# Nanobody mutations against ferrous iron transport protein A

The target is ferrous iron transport protein A from an Omnitrophica bacterium, possibly just one domain of it.

Target sequence: MRFRFRGNPVKNTCDNILPLAKLKVGQKGVVAYLQTANRQRLQKIMAMGILPGKTITLLQKFPSYVFQVGLSQFAVDRELAEAIILQDVDRIN

Starting nanobody (VHH): QVQLQESGGGLVQAGGSLRLSCAASGNTFSTNAIGWYRQAPGKEREFVAAITSRGSTNYADSVKGRFTISRDNAKNTVYLQMNSLKPEDTAVYYCASGLTLYWGQGTQVTVSS

Folding the sequences together gives this model.
Amino acid sequence: MRFRFRGNPVKNTCDNILPLAKLKVGQKGVVAYLQTANRQRLQKIMAMGILPGKTITLLQKFPSYVFQVGLSQFAVDRELAEAIILQDVDRIN
Amino acid sequence: QVQLQESGGGLVQAGGSLRLSCAASGNTFSTNAIGWYRQAPGKEREFVAAITSRGSTNYADSVKGRFTISRDNAKNTVYLQMNSLKPEDTAVYYCASGLTLYWGQGTQVTVSS
Repeated sequence: MRFRFRGNPVKNTCDNILPLAKLKVGQKGVVAYLQTANRQRLQKIMAMGILPGKTITLLQKFPSYVFQVGLSQFAVDRELAEAIILQDVDRIN
Repeated sequence: QVQLQESGGGLVQAGGSLRLSCAASGNTFSTNAIGWYRQAPGKEREFVAAITSRGSTNYADSVKGRFTISRDNAKNTVYLQMNSLKPEDTAVYYCASGLTLYWGQGTQVTVSS
């Protein structure tokens, strides 16, 4: 384990950034950006109230991805779950 | 609300380089992820690259190793350094903060063979 005495700049290249599809059940993350420009997917994501800064909790992965945003739960396919990129996974507890 | 302005596009020969800029006007730049997207004629708009407020990056497979996204929080600007450009990179490039709700006019990149 390396000692960090000198105050070197903190490296952020391996932050807890994951697609929603890659979370484990029970994990939370904060919406960072969308990895799609497909109009239909964007419209679905926006209709769910998914905005930057919102916390998403993954509740189920099979047979579909179920997650919670605020007081609402949604079920989506893998393609849509891969398009929602979360940050701070496991750091918001 | 933050407004974003793309610039830096142009005509370049294949193998060349360009640097695109995404300048924010407004106050929320430093807390949001910024993404680059592109749309070629007759094709759907596609994701290119994104950088989070903490500097983590992600790239589409088609541009990995050739494009580099970076941010300068002092200037409220995100850059897309595009190297080894190919004719297939010809598109209008757009930047967006967090969500892709709002698309400006973008900046045209044309790569001639």

The target's site includes strand residues Ile17, Val31 to Leu34 and Gln87, helix residues Leu42 and Met46, and loop residues Asp15, Gln35 to Ala37, Ile50 to Pro52 and Asp88. Numbering is sequential along each chain, and mutations are always in the binder.

Every complex here is a model, and every binding outcome is a prediction drawn from it. Each trial is compared with the current lead, initially the starting nanobody.

## Thr52Tyr, Ser56Thr, Thr100Trp

This trial changes CDR2 and CDR3 of a starting design that has no reliable placement on the target, so the old contacts are unknown. The combination is computed to be unfavorable. Even with the added aromatic rings, the binder remains unplaced.

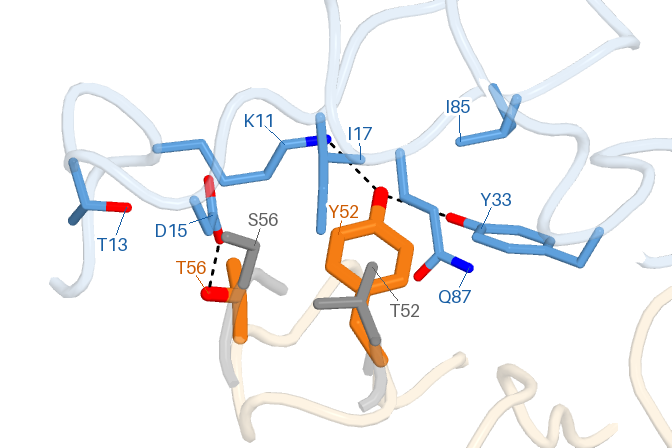
Thr52Tyr and Ser56Thr near target Asp15, Ile17 and Tyr33, with old side chains gray, new ones orange and target residues blue. Dashes in these pictures mark polar contacts in a single prediction; the text follows the consensus of the predictions, so the two can differ.

## Asn58Arg, Leu99Thr, Thr100Val

Asn58 in CDR2 and the CDR3 pair also lack known partners. These mutations are expected to hurt, and no dependable complex emerges to explain why.

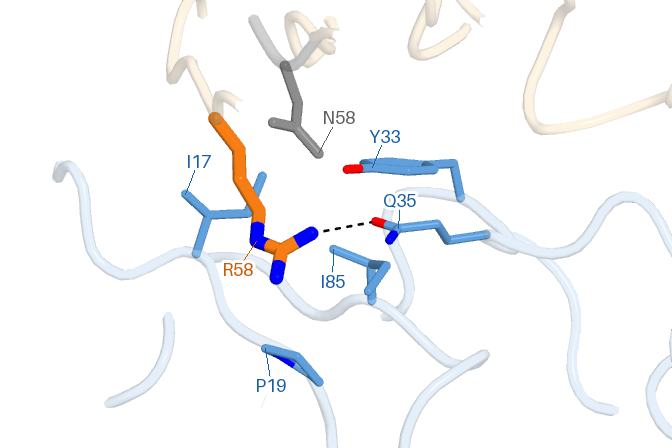
Asn58Arg with target Ile17, Tyr33 and Gln35.

## Asn58Ala, Leu99Thr, Thr100Pro

The same positions, still without defined contacts, now receive a small side chain, a polar one and a rigid proline. The computed effect is unfavorable, and the binding mode stays uncertain.

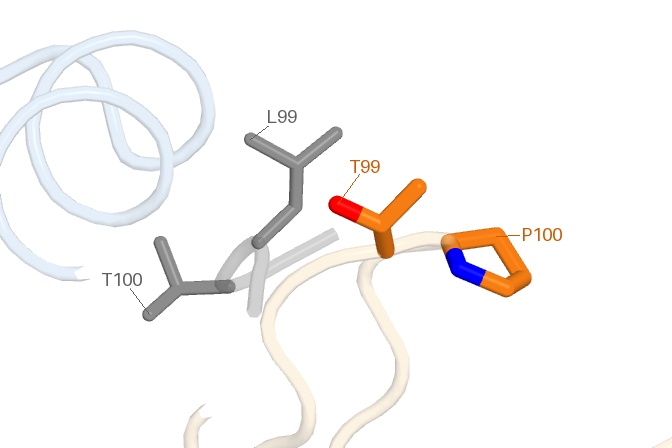
Leu99Thr and Thr100Pro, with the old binder laid onto the new pose and no target residue close enough to draw.

## Arg54Asp, Asn58Phe, Leu99Ala

This trial reverses a CDR2 charge, adds a ring nearby and shortens Leu99, all at positions with unknown contacts. It is expected to hurt. No trustworthy interface offers a reason, and the starting design remains the current lead.

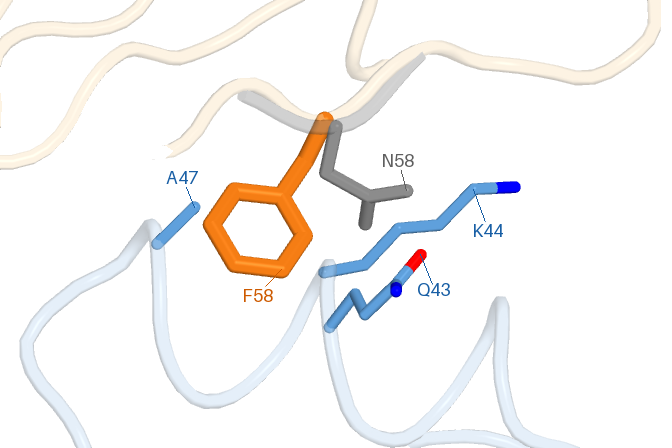
Asn58Phe near target Gln43, Lys44 and Ala47, with the old binder laid onto the new pose.

## Thr52Leu, Thr100Asn, Leu101Arg

One CDR2 residue and two CDR3 residues change, none with an established partner. The result is computed to be strongly favorable and becomes the current lead.

The binder now has a defined pose. Leu52 rests against target Ile17, Ala32, Tyr33 and Gln87. Asn100 hydrogen-bonds to the backbone of target Thr36 and touches Leu42, while Arg101 lies along target Met46 and bonds to the backbone of Ile50. These backbone bonds may fix CDR3 in place, though credit cannot be divided among the mutations.

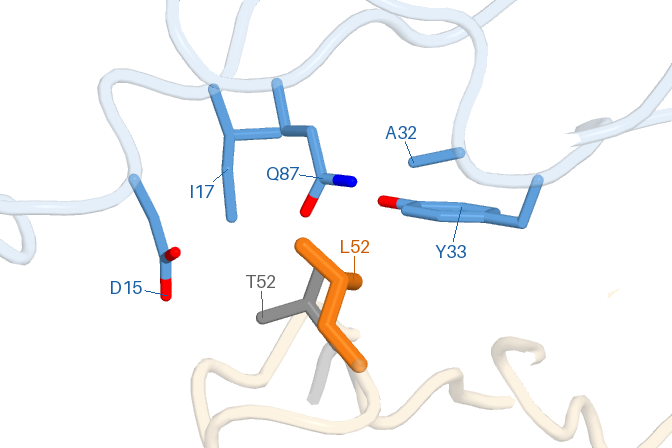
Thr52Leu with target Ile17, Ala32, Tyr33 and Gln87.

## Leu52Asn, Asn100Phe, Arg101Leu

Leu52 covers the area around target Tyr33, while Asn100 and Arg101 bond to the target's backbone. Replacing all three is expected to hurt greatly. The pose becomes unreliable, plausibly because phenylalanine and leucine side chains cannot hydrogen-bond and asparagine offers less nonpolar surface at position 52.

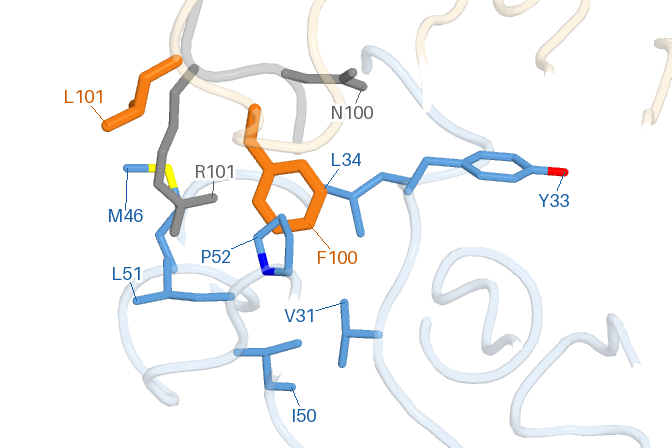
Asn100Phe and Arg101Leu near target Leu34, Met46 and Ile50.

## Leu99Tyr

Leu99 in CDR3 nestles among target Val31, Tyr33, Leu34, Ile50, Leu51 and Pro52. Tyrosine here is computed to be unfavorable. It reaches target Met46 but leaves Val31, Tyr33 and Ile50, and binder Tyr37 loses its bond to the backbone of target Leu34. The flat, bulkier ring probably fits this hydrophobic patch less well than branched leucine.

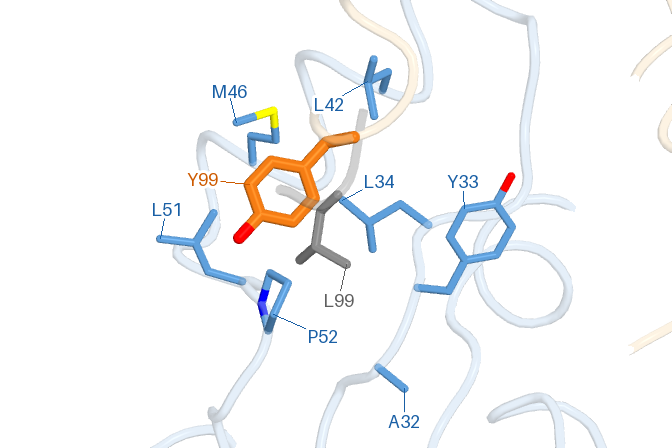
Leu99Tyr with target Leu34, Met46, Leu51 and Pro52.

## Ser56His, Leu99Gln, Asn100Leu

Ser56 hydrogen-bonds to target Asp15, Leu99 occupies the hydrophobic patch, and Asn100 bonds to target Thr36. This set is expected to hurt badly. The model no longer settles on a pose, perhaps because a polar group lands on nonpolar surface while a nonpolar one replaces a hydrogen-bonding amide.

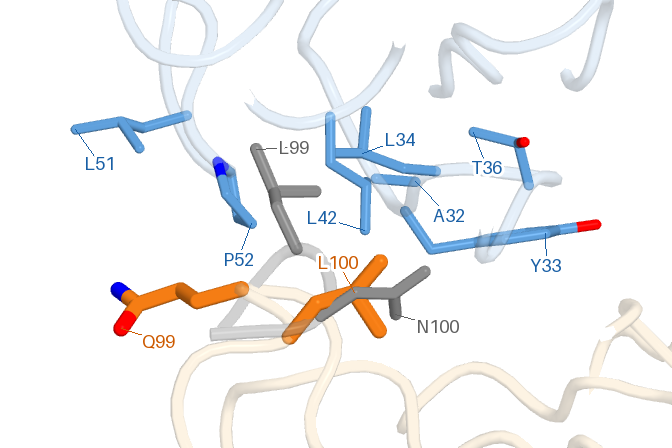
Leu99Gln and Asn100Leu near target Leu34, Thr36 and Leu42.

## Asn32Ser

Asn32 in CDR1 leans against target Pro52. Shortening it to serine is computed to be about neutral, and the current lead is kept. Ser32 makes no lasting contact, which suggests that the asparagine contributes little.

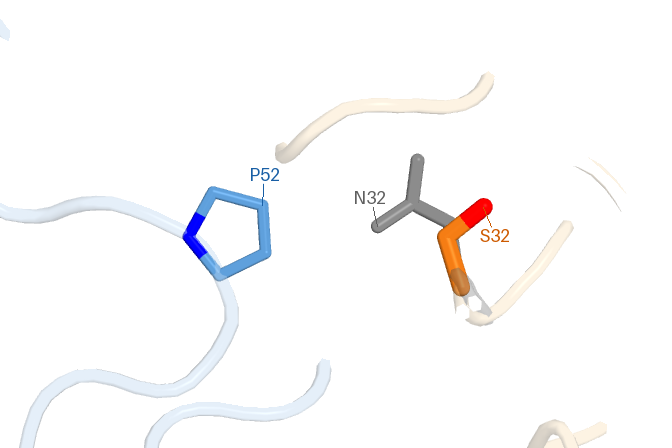
Asn32Ser beside target Pro52.

## Ser56Tyr, Asn58Arg, Arg101Gln

The old residues hydrogen-bond to target Asp15, Tyr33 and the Ile50 backbone, respectively. Together the mutations are expected to hurt. Tyr56 meets target Ile17 and Arg58 reaches target Gln35 and Ile85, but Gln101 only grazes target Met46. The original bonds disappear, as does binder Arg54's salt bridge to target Asp15, and the new contacts apparently do not compensate.

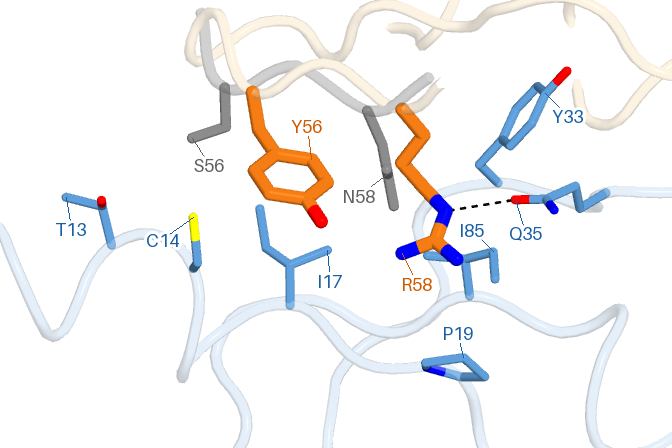
Ser56Tyr and Asn58Arg with target Ile17, Gln35 and Ile85.

## Ser56Asp, Asn100Pro, Arg101Ile

Here the side chains bonding to target Asp15, Thr36 and Ile50 are replaced. The computed outcome is strongly unfavorable. Asp56, Pro100 and Ile101 touch target Ile17, Leu42 and Met46, respectively, without those bonds. Binder Arg54 also loses its salt bridge to target Asp15, possibly because the added negative charge repels that aspartate.

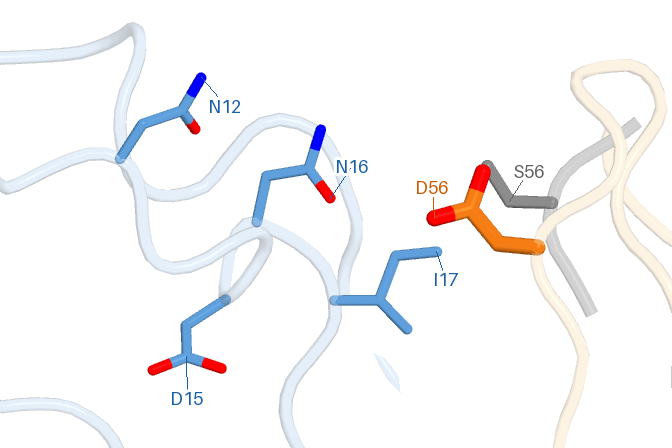
Ser56Asp with target Asp15 and Ile17.

## Ile34Met, Leu52Thr, Arg101Phe

Binder Ile34 has no persistent target contact, Leu52 spans target Ile17, Ala32, Tyr33 and Gln87, and Arg101 engages target Met46 and Ile50. The trial is expected to hurt substantially. Met34 adds no contact, Thr52 keeps only target Tyr33, and Phe101 keeps only target Met46. The lost backbone bond may matter, as may the loss of binder Arg54's salt bridge to target Asp15.

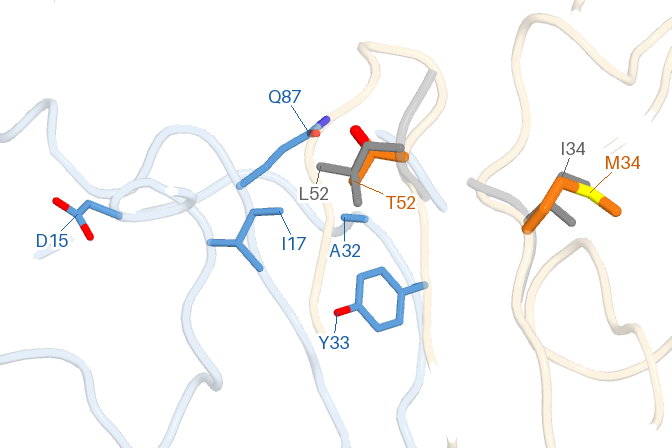
Leu52Thr and Ile34Met with target Ile17, Tyr33 and Gln87.

## Ala33Val, Ser56Gly, Arg101Leu

Binder Ala33 brushes target Ala32 and Tyr33, while Ser56 and Arg101 bond to target Asp15 and Ile50. This combination is computed to be very unfavorable. Val33 makes firmer contact and Gly56 still bonds to target Asp15 through its own backbone, but Leu101 disengages. Losing the arginine is a likely cause.

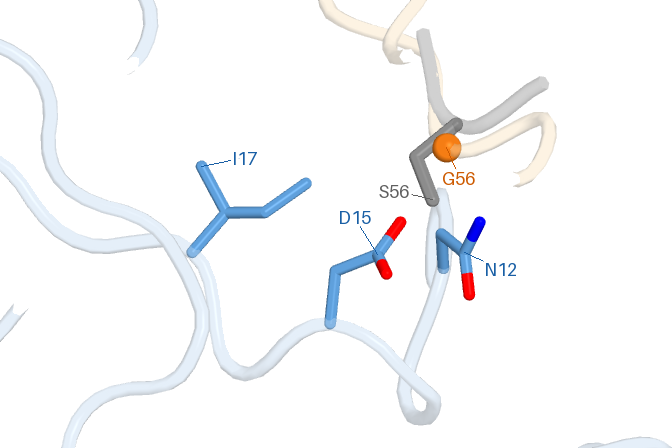
Ser56Gly with target Asn12, Asp15 and Ile17.

## Ala50Val

Binder Ala50 in CDR2 sits against target Tyr33. Valine is expected to help, and this variant becomes the current lead. Val50 keeps the same partner, and framework Tyr37 gains contact with target Thr36. The extra methyl groups probably fill space beside the target's ring.

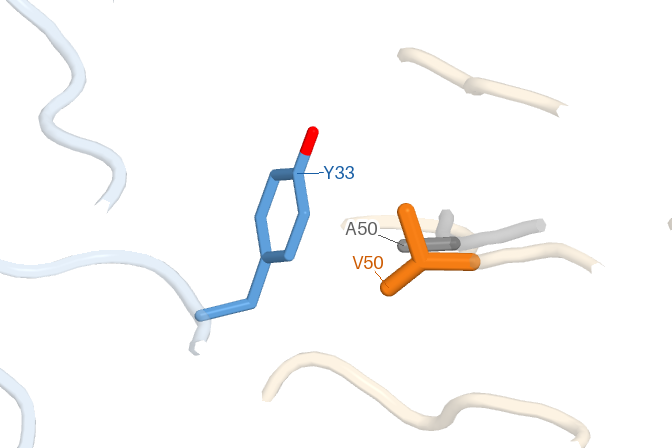
Ala50Val beside target Tyr33.

## Leu52Asp, Gly55Lys, Ser56Tyr

In CDR2, Leu52 covers the area around target Tyr33, Gly55 has no regular partner, and Ser56 bonds to target Asp15. The mutations are computed to be highly unfavorable. Asp52 just skims target Gln87, Lys55 finds no partner, and Tyr56 trades the bond for contact with target Ile17. A carboxylate probably suits this largely nonpolar area poorly.

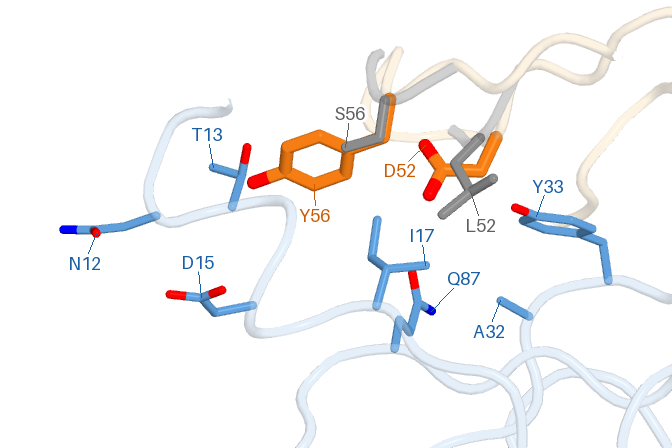
Leu52Asp and Ser56Tyr with target Asp15, Ile17 and Gln87.

## Asn32Arg, Leu52Thr, Gly98Thr

Asn32 touches target Pro52, binder Leu52 spans target Ile17, Ala32, Tyr33 and Gln87, and Gly98 in CDR3 makes no stable contact. The set is expected to help and is carried forward as the current lead.

Arg32 stays against target Pro52, Thr98 brushes it, and Thr52 retains only target Tyr33. Binder Tyr37 gains a bond to the backbone of target Thr36, and binder Asn58 switches from target Tyr33 to Gln35. The gain cannot be assigned to one mutation, but leucine's wider reach at position 52 appears dispensable here.

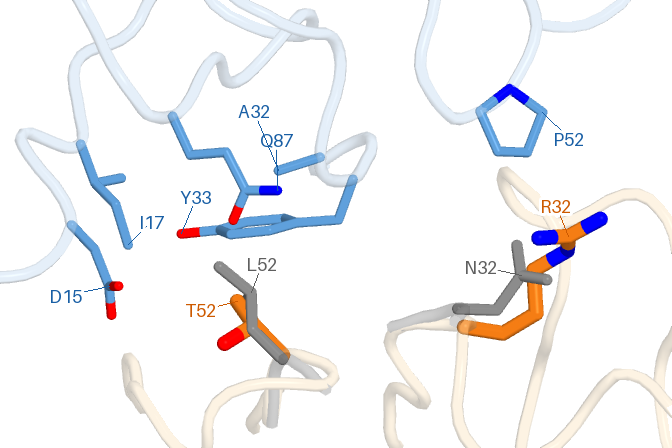
Leu52Thr and Asn32Arg with target Tyr33 and Pro52.

## Val50Ile, Thr52Ile, Ser56Arg

Val50 and Thr52 both touch target Tyr33, and Ser56 bonds to target Asp15. Enlarging all three is expected to hurt severely. No reliable pose remains, so crowding along CDR2 is only a possible explanation.

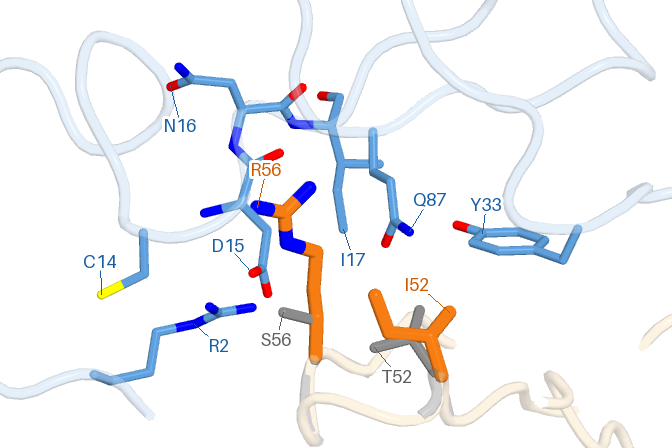
Ser56Arg and Thr52Ile near target Asp15, Ile17 and Tyr33, with the variant laid onto the earlier design's pose.

## Arg32Trp, Gly55Ser, Arg101Ser

Arg32 meets target Pro52, Gly55 has no steady partner, and Arg101 engages target Met46 and Ile50. The change is computed to be strongly unfavorable, and the binder's placement becomes uncertain. Serine is probably too short to replace Arg101, although the other mutations may contribute.

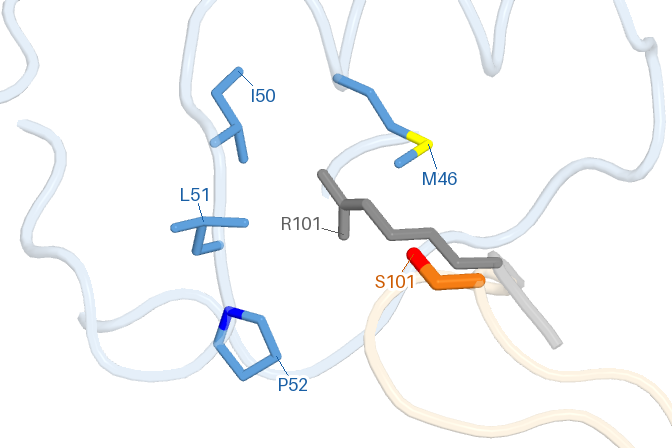
Arg101Ser with target Met46, Ile50, Leu51 and Pro52.

## The resulting design

The best design overall carries Asn32Arg, Ala50Val, Gly98Thr, Thr100Asn and Leu101Arg, with position 52 back to threonine. It has a confidently modeled interface and is predicted to bind far better than the start.

Final sequence: QVQLQESGGGLVQAGGSLRLSCAASGNTFSTRAIGWYRQAPGKEREFVAVITSRGSTNYADSVKGRFTISRDNAKNTVYLQMNSLKPEDTAVYYCASTLNRYWGQGTQVTVSS

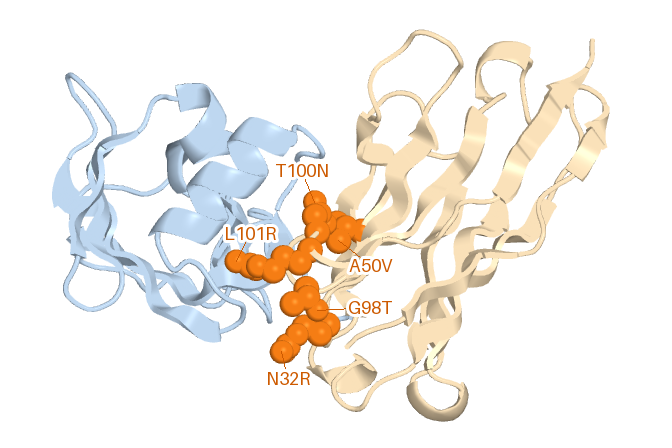
The whole final complex, with the target pale blue, the binder pale orange and side chains that differ from the start as orange spheres.

## What this target wants from a binder

In CDR3, the predictions favor branched, nonpolar Leu99 on the patch around target Leu34 and Leu51, with Asn100 and Arg101 hydrogen-bonding to the target backbone at Thr36 and Ile50. Every variant that gives up Arg101 is predicted to be worse, though each has other mutations too.

In CDR2, they favor compact Val50 and an uncharged threonine or leucine at position 52 against target Tyr33. Small, polar Ser56 bonds to target Asp15, positive Arg54 pairs with target Asp15 and Asp88, and Asn58 bonds to target Gln35. Binder Arg32 rests on target Pro52, while framework Tyr37, Arg45, Phe47 and Trp103 cover target Leu34 to Ala37.

The predictions argue against tyrosine at binder position 99. Less certainly, because the mutations come in groups, they also argue against acidic residues at 52 or 56, bulk at 56, and side chains at 100 or 101 that cannot bond to the target's backbone.